Q: What is the target, and what is the starting point?
Target sequence: MENRKIKFRFWDIKLKVMCYRLPLLNDFNHPEIMPLQFTGFYDKIGKEIYEGDILSDYTQTDEGVLQSKMQVFFDEKKGGWRLDNSFNQDKTSSVSLWLELNDYQYKIMGNVYLDSIVK
Starting minibinder: MRRLFFFLPRVSRKYRFSPPVVEVLEEVIESPSRESDSLERLFRKEAKRRGLSEKDKKIAKFFFNQLLAMILQ

Computed backbone of the complex, before any changes:
Amino acid sequence: MENRKIKFRFWDIKLKVMCYRLPLLNDFNHPEIMPLQFTGFYDKIGKEIYEGDILSDYTQTDEGVLQSKMQVFFDEKKGGWRLDNSFNQDKTSSVSLWLELNDYQYKIMGNVYLDSIVK
Amino acid sequence: MRRLFFFLPRVSRKYRFSPPVVEVLEEVIESPSRESDSLERLFRKEAKRRGLSEKDKKIAKFFFNQLLAMILQ
Repeated sequence: MENRKIKFRFWDIKLKVMCYRLPLLNDFNHPEIMPLQFTGFYDKIGKEIYEGDILSDYTQTDEGVLQSKMQVFFDEKKGGWRLDNSFNQDKTSSVSLWLELNDYQYKIMGNVYLDSIVK
Repeated sequence: MRRLFFFLPRVSRKYRFSPPVVEVLEEVIESPSRESDSLERLFRKEAKRRGLSEKDKKIAKFFFNQLLAMILQ
């Protein structure tokens, strides 16, 4: 029997690096370490989708290419993984991650932590 | 609401939406709900009911996401 994979990556706030390692006891209580959970879902090329990832999809039209970008987050009130397309603090506009992945083929384009450095 | 009033006619003309895409997005704009899950369910129900092509589903979804953000900001 296969068990659900419970995995994290860790954003080091001070060093501004993303760490893919086994967790340490202090990682979940350290003020400068952000645990980011594996969602259990995969993008269209089989990459693991983590909390904070930015997903994108492209659609061709007569007027050019339309690109959707959404941020992966966990909504505690709704009890699930969602895609935020508002990009505001309150994440007021979001959709279900698993429903979106059933209907559309998203690819990981980055994450909100590394993209904030580039900006 | 003034921004929503002009949004659909403008984008429909620019991107030459097929009638089913317009109809699905109109249902979202005219919905009494201002709650994300309800609007998502409405969109999915109407897209399925109207039988959108795979291309039209993606186009409608892109503009649904923009509408959702405008409605719920």

A: The target is a YopX domain-containing protein from Tenacibaculum soleae, possibly just one domain of it, and the binder has 73 residues. All structures and binding effects described here come from computation rather than measurement.

Q: Where does the binder sit?

A: It lies across target strands that carry T59, L66 and V95, their neighboring loops, and a helix bearing L99, E100 and D103. The site mixes nonpolar patches with acidic groups and the basic K78 and R82. The binder meets it mainly with helices 3 and 4, plus the end of helix 1. Each step is compared with the template, the best design up to that point.

Q: The first step is K61L, in the binder's helix 4. What happens?

A: It is a far poorer predicted binder, and the template stays. K61 forms a salt bridge with the target's E100 and rests against Y104. With leucine, the complex cannot be modelled reliably. A plausible reading is that this spot needs a long, positive side chain.

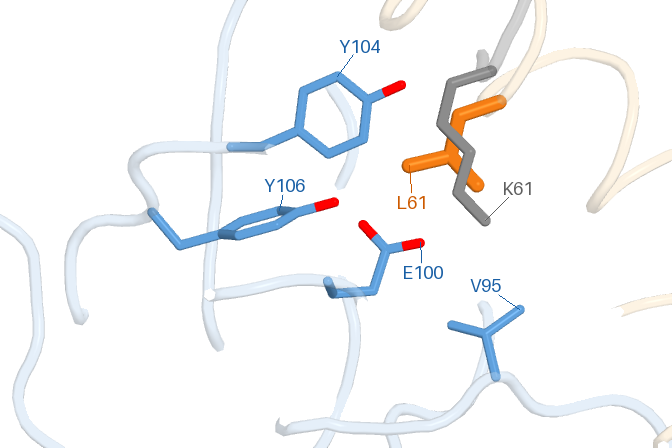
K61L near the target's V95, E100, Y104 and Y106, with the old side chain gray, the new one orange and target residues blue. Throughout, dashed lines are the polar contacts of just the one model drawn; the text follows the consensus of the predictions, so the two can differ.

Q: What about D37W/K57V, in helices 3 and 4?

A: The pair is expected to hurt badly and is dropped. D37 pairs with the target's K78 and R82, while K57 only grazes Y104. No dependable binding geometry emerges. Replacing an acid beside two bases with a bulky neutral ring is the likelier cause, though the mutations are not separated.

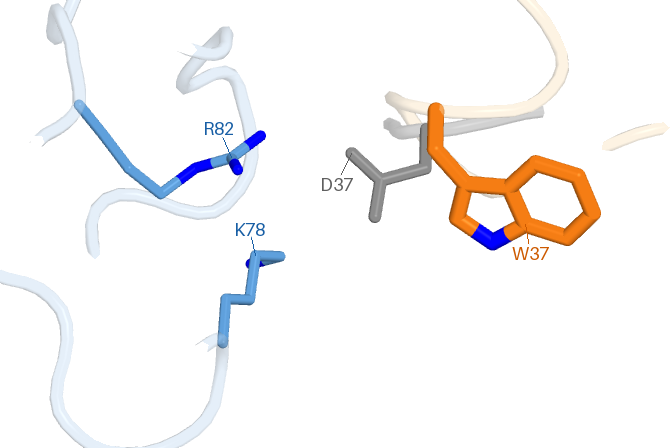
D37W with the target's K78 and R82.

Q: And K14R, in helix 1?

A: This is a better predicted binder and becomes the template. The lysine hardly reaches the target's E63, whereas arginine forms a salt bridge with it, probably helped by its longer reach and broad charged tip.

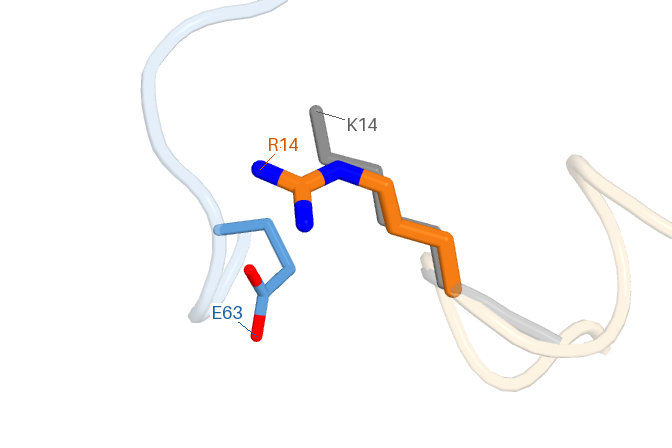
K14R with the target's E63.

Q: How does E40Q/F62Y fare, in helices 3 and 4?

A: It is expected to help, and both mutations are carried forward. E40 bridges to the target's R82 but also sits close to the like-charged E100. Glutamine gives up that bridge, hydrogen bonds to E100, touches L99 and keeps the contacts with V95 and the S96 backbone. The binder's R44 loses its own bridge to E100. Y62 lies against L66 and Q67 just as phenylalanine does. Relief of repulsion may explain the gain, but neither mutation is tested alone.

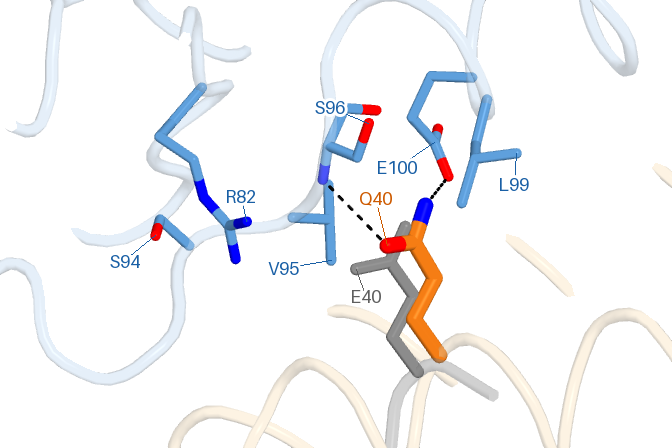
E40Q among the target's R82, V95, S96, L99 and E100.

Q: What does A69K do in helix 4?

A: Predicted binding is about the same, so it is not adopted. Alanine just brushes the target's S93, and lysine extends to N85 and S86. The added contact alone brings no clear benefit.

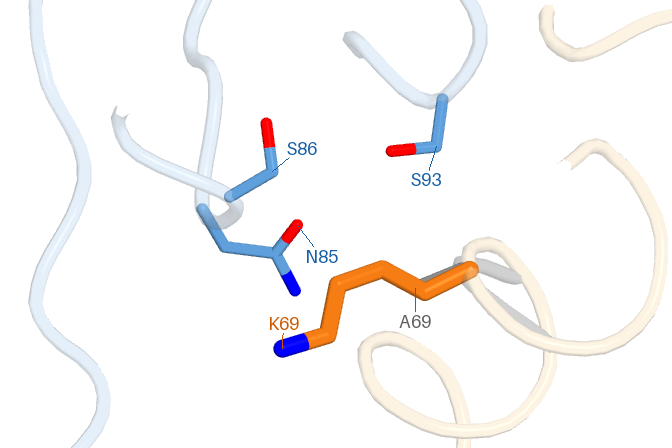
A69K with the target's N85, S86 and S93.

Q: And M1S/N65L/A69K?

A: Together they make a better predicted binder, which becomes the template. Position 1 has no lasting target contact either way, and K69 again meets N85 and S86. In helix 4, N65 lies against the target's N85; leucine keeps the backbone hydrogen bond to it and nestles against M70 and V95. The binder's K61 gains bonds to D57, S68 and Y106, although R14 loses its bridge to E63. Covering a nonpolar patch with leucine is the most plausible source of the gain, but that remains an inference.

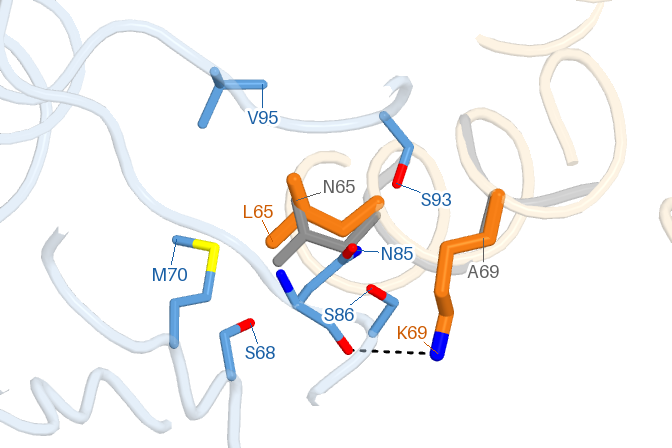
N65L and A69K near the target's M70, N85, S86, S93 and V95.

Q: What comes of R16K, in the loop after helix 1?

A: No real change in binding is expected, and the template stands. R16 pairs with the target's D62 in the starting design, but in this template it has no steady partner, and neither does lysine.

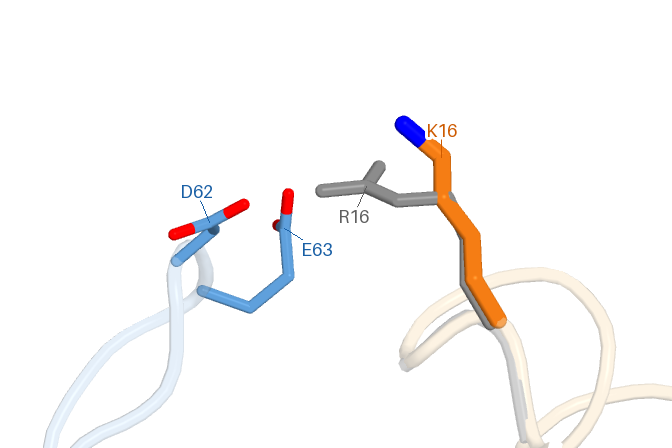
R16K near the target's D62 and E63.

Q: How about Y15W/R16K/K58G?

A: This is a poorer predicted binder and is set aside. In helix 1, tryptophan keeps tyrosine's contacts with the target's E63 and L66 and adds T61, while K16 only skims E63. In helix 4, glycine gives up most of K58's contact with T59 and Y104. That loss is the natural suspect, though this step cannot single it out.

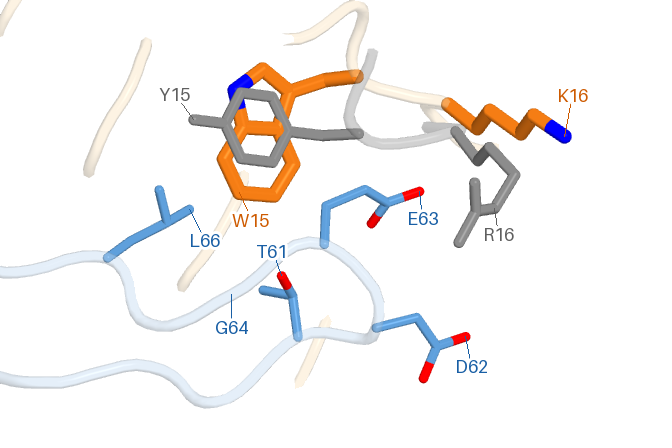
Y15W and R16K near the target's T61, D62, E63 and L66.

Q: What is the result of Y15F/F43H/Y62A?

A: The combination is expected to hurt severely and is not kept. In the template, Y15 and Y62 both lean on the target's L66, and F43 in helix 3 is at the fringe of Y104. The variant has no trustworthy placement. Removing the ring at 62 probably uncovers L66 and Q67, but histidine at 43 could also disturb the binder's fold.

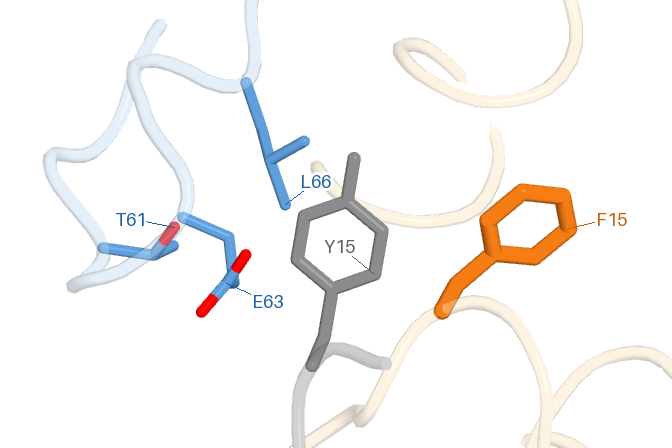
Y15F laid onto the template's pose, with the target's T61, E63 and L66.

Q: And K58G by itself?

A: It is expected to hurt, so lysine stays. Its long side chain lies along the target's T59 and Y104, whereas glycine only grazes T59. The binder's K57 also loses its backbone hydrogen bond to Y104, and Q40 its bond to E100. Lost packing and glycine's tendency to loosen helices may both contribute, and this mutation could account for the earlier decline with Y15W/R16K/K58G.

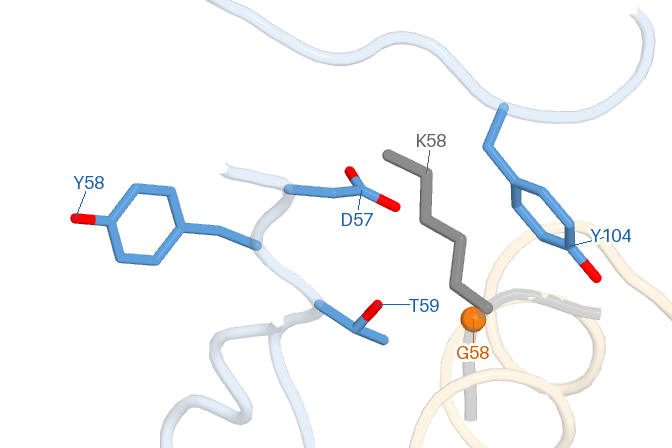
K58G with the target's D57, T59 and Y104.

Q: What about Y15W by itself?

A: Predicted binding holds level, and the template is unchanged. Tryptophan covers the target's E63 and L66 as tyrosine does, and adds G64. Either ring appears to serve at this edge of the site.

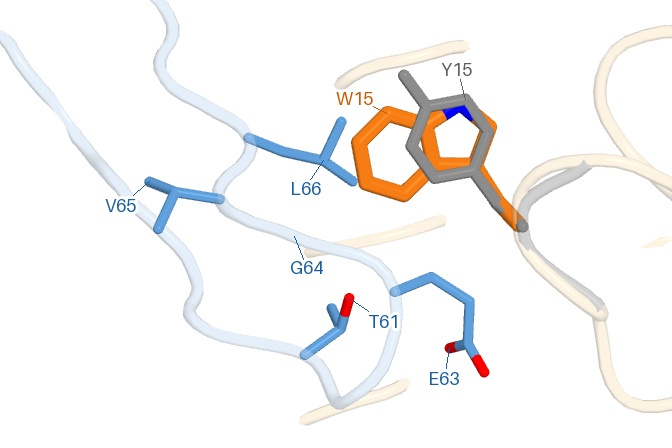
Y15W with the target's E63, G64 and L66.

Q: How does Q40K/R44H do, both in helix 3?

A: It is a much poorer predicted binder and is discarded. Q40 hydrogen bonds to the target's E100 and the S96 backbone, and R44 bridges to D103 while touching L99. The variant's position on the target is too uncertain to read contacts from. Histidine is shorter and mostly neutral, and lysine would bring positive charge near R82, so either could be responsible.

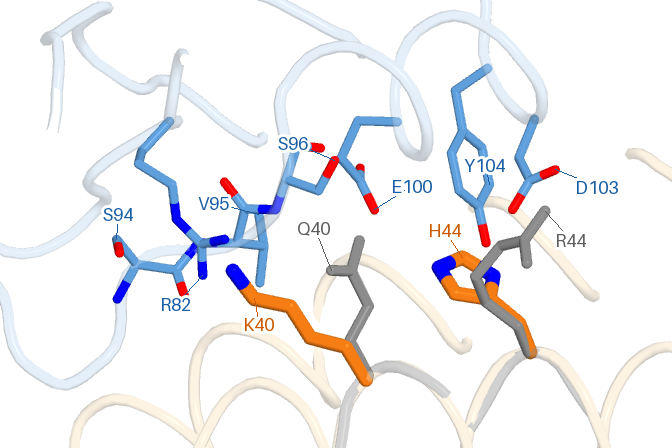
Q40K and R44H laid onto the template's pose, near the target's R82, S96, E100 and D103.

Q: And Y15W/K55Q/L72H?

A: These are expected to make little difference, and none is adopted. W15 again adds the target's G64. In helix 4, Q55 turns lysine's faint contact into a hydrogen bond with the Q60 backbone, and H72 moves from leucine's partner S93 to T92. The binder's S36 and L68 lose touch with S93, so gains and losses may cancel.

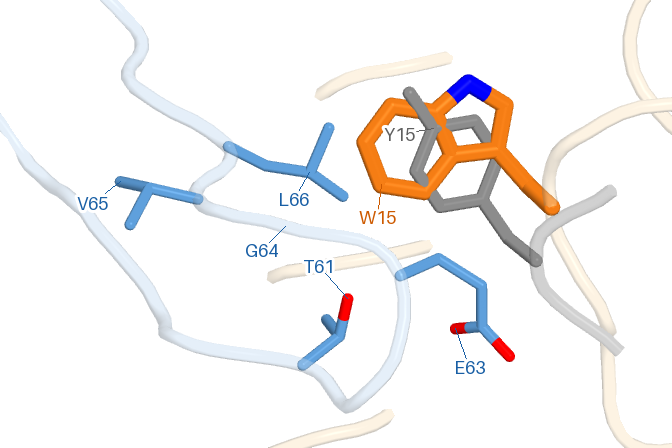
Y15W with the target's T61, E63, G64 and L66.

Q: What follows from R14K/S36A/K69R?

A: It is an equally good predicted binder, near enough, and the template remains. Either residue at 14 has only marginal contact with the target's E63 here. Alanine at 36, in helix 3, loses serine's hydrogen bonds to R82 and the S94 backbone. R69 leaves S86 but bonds to the N85 backbone. The serine's bonds seem dispensable, at least in this combination.

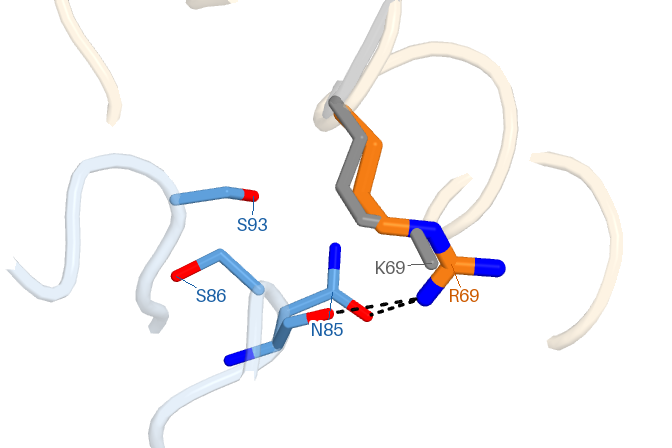
K69R with the target's N85, S86 and S93.

Q: What about E35Q/D37W/K69S?

A: A large loss of binding is expected, and the variant is dropped. E35, in the loop before helix 3, bridges to the target's K78, and D37 to both K78 and R82. Neither replacement makes steady contact, and S69 scarcely reaches N85. Since alanine at 69 does about as well as lysine earlier, the missing acids are the likelier explanation.

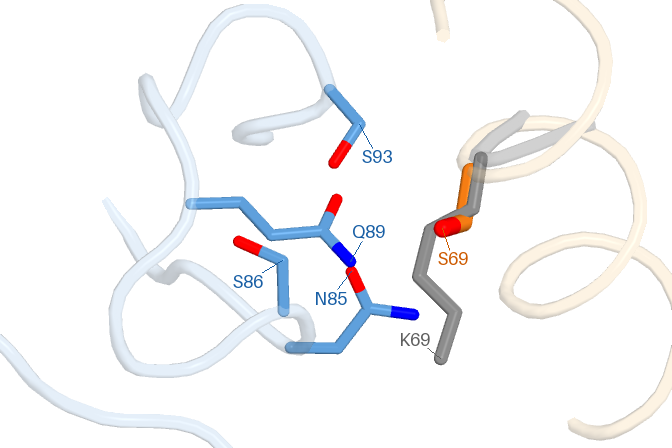
K69S near the target's N85, S86, Q89 and S93.

Q: How does K61R/L72Q turn out?

A: Predicted binding is essentially unchanged, so the template stays. Arginine preserves K61's links to the target's D57, S68, Y104 and Y106 and adds a salt bridge with E100. Q72 touches T92 as well as S93. Set beside K61L, this suggests that position 61 needs positive charge and reach, which either basic residue supplies.

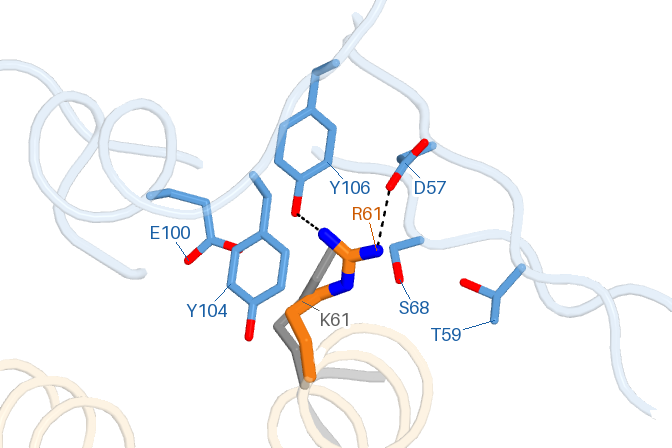
K61R among the target's D57, S68, E100, Y104 and Y106.

Q: And L72H alone?

A: It is expected neither to help nor to hurt, and leucine is retained. Histidine trades contact with the target's S93 for contact with T92 and a hydrogen bond to its backbone. This end of helix 4 faces a polar loop and seems tolerant.

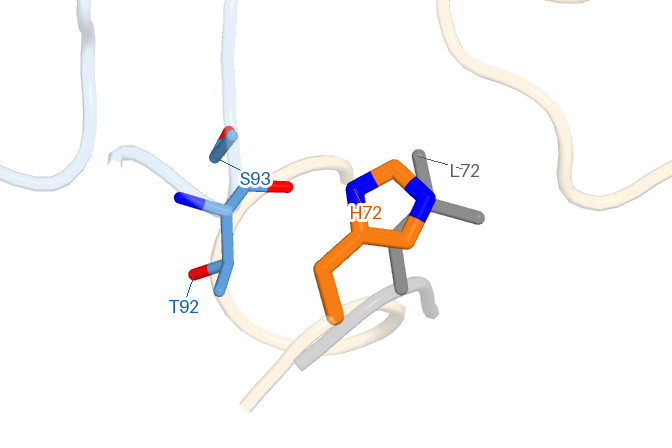
L72H with the target's T92 and S93.

Q: What does E35D do?

A: It leaves predicted binding about where it is and is not taken up. The shorter aspartate keeps the charge but loses the salt bridge to the target's K78. That bridge therefore looks optional, perhaps because the binder's D37 also engages K78.

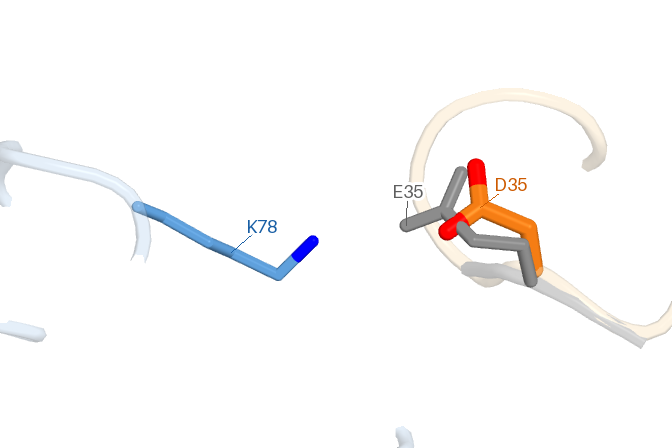
E35D with the target's K78.

Q: And Q40M/K55Y/L65I?

A: This is a poorer predicted binder and is not kept. Methionine still touches the target's V95 but loses L99 and glutamine's hydrogen bonds to S96 and E100. Y55 settles against T59, which lysine only brushes, and I65 retains M70 and V95 while adding side-chain contact with N85. The lost polar bonds at 40 are a reasonable suspect, though branched isoleucine also suits a helix less well than leucine.

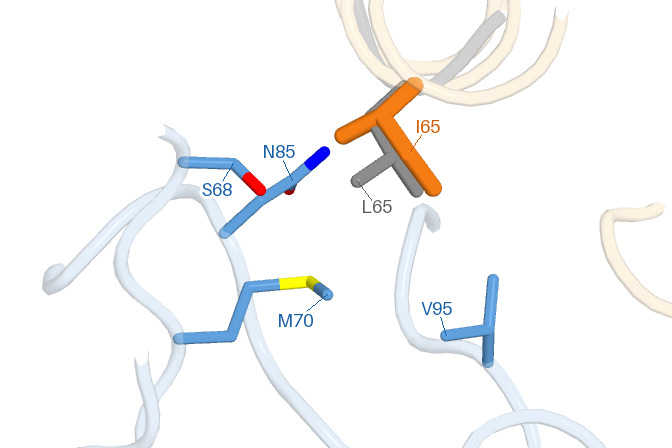
L65I with the target's M70, N85 and V95.

Q: Which design is best overall?

A: It is the template from the sixth step, carrying M1S/K14R/E40Q/F62Y/N65L/A69K. It is a far better predicted binder than the starting design, and its interface is modelled with confidence.
Final sequence: SRRLFFFLPRVSRRYRFSPPVVEVLEEVIESPSRESDSLQRLFRKEAKRRGLSEKDKKIAKYFFLQLLKMILQ

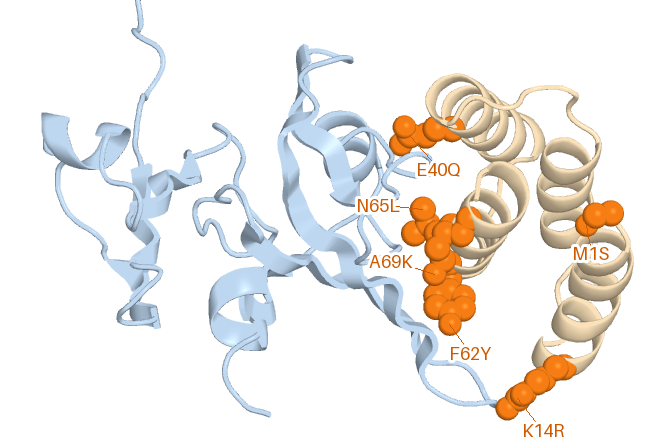
The final complex, with the target pale blue, the binder pale orange and side chains that differ from the start as orange spheres.

Q: What does this target want from a binder?

A: The predictions favor matched charges around nonpolar contacts. In the binder's helix 4, they favor a long basic residue at 61 facing the target's D57 and E100, lysine at 58 along T59 and Y104, an aromatic ring at 62 against L66, and leucine at 65 over M70 and V95. In helix 3, they favor an acid at 37 for K78 and R82, neutral, polar glutamine at 40 beside E100, and arginine at 44 for D103. The support for 58 and 61 is the most direct, since the others are changed only in combinations.

The edges are more forgiving. Position 15 accepts tyrosine or tryptophan, and 16, 35, 69 and 72 tolerate some substitution. Arginine at 14 is favored early, although its bridge to E63 does not persist.

The predictions argue against leucine at 61 and glycine at 58, and against combinations that remove the acid at 37, strip the ring from 62, or disrupt the polar bonds at 40 and 44. Extra contacts at the rim seldom improve predicted binding on their own.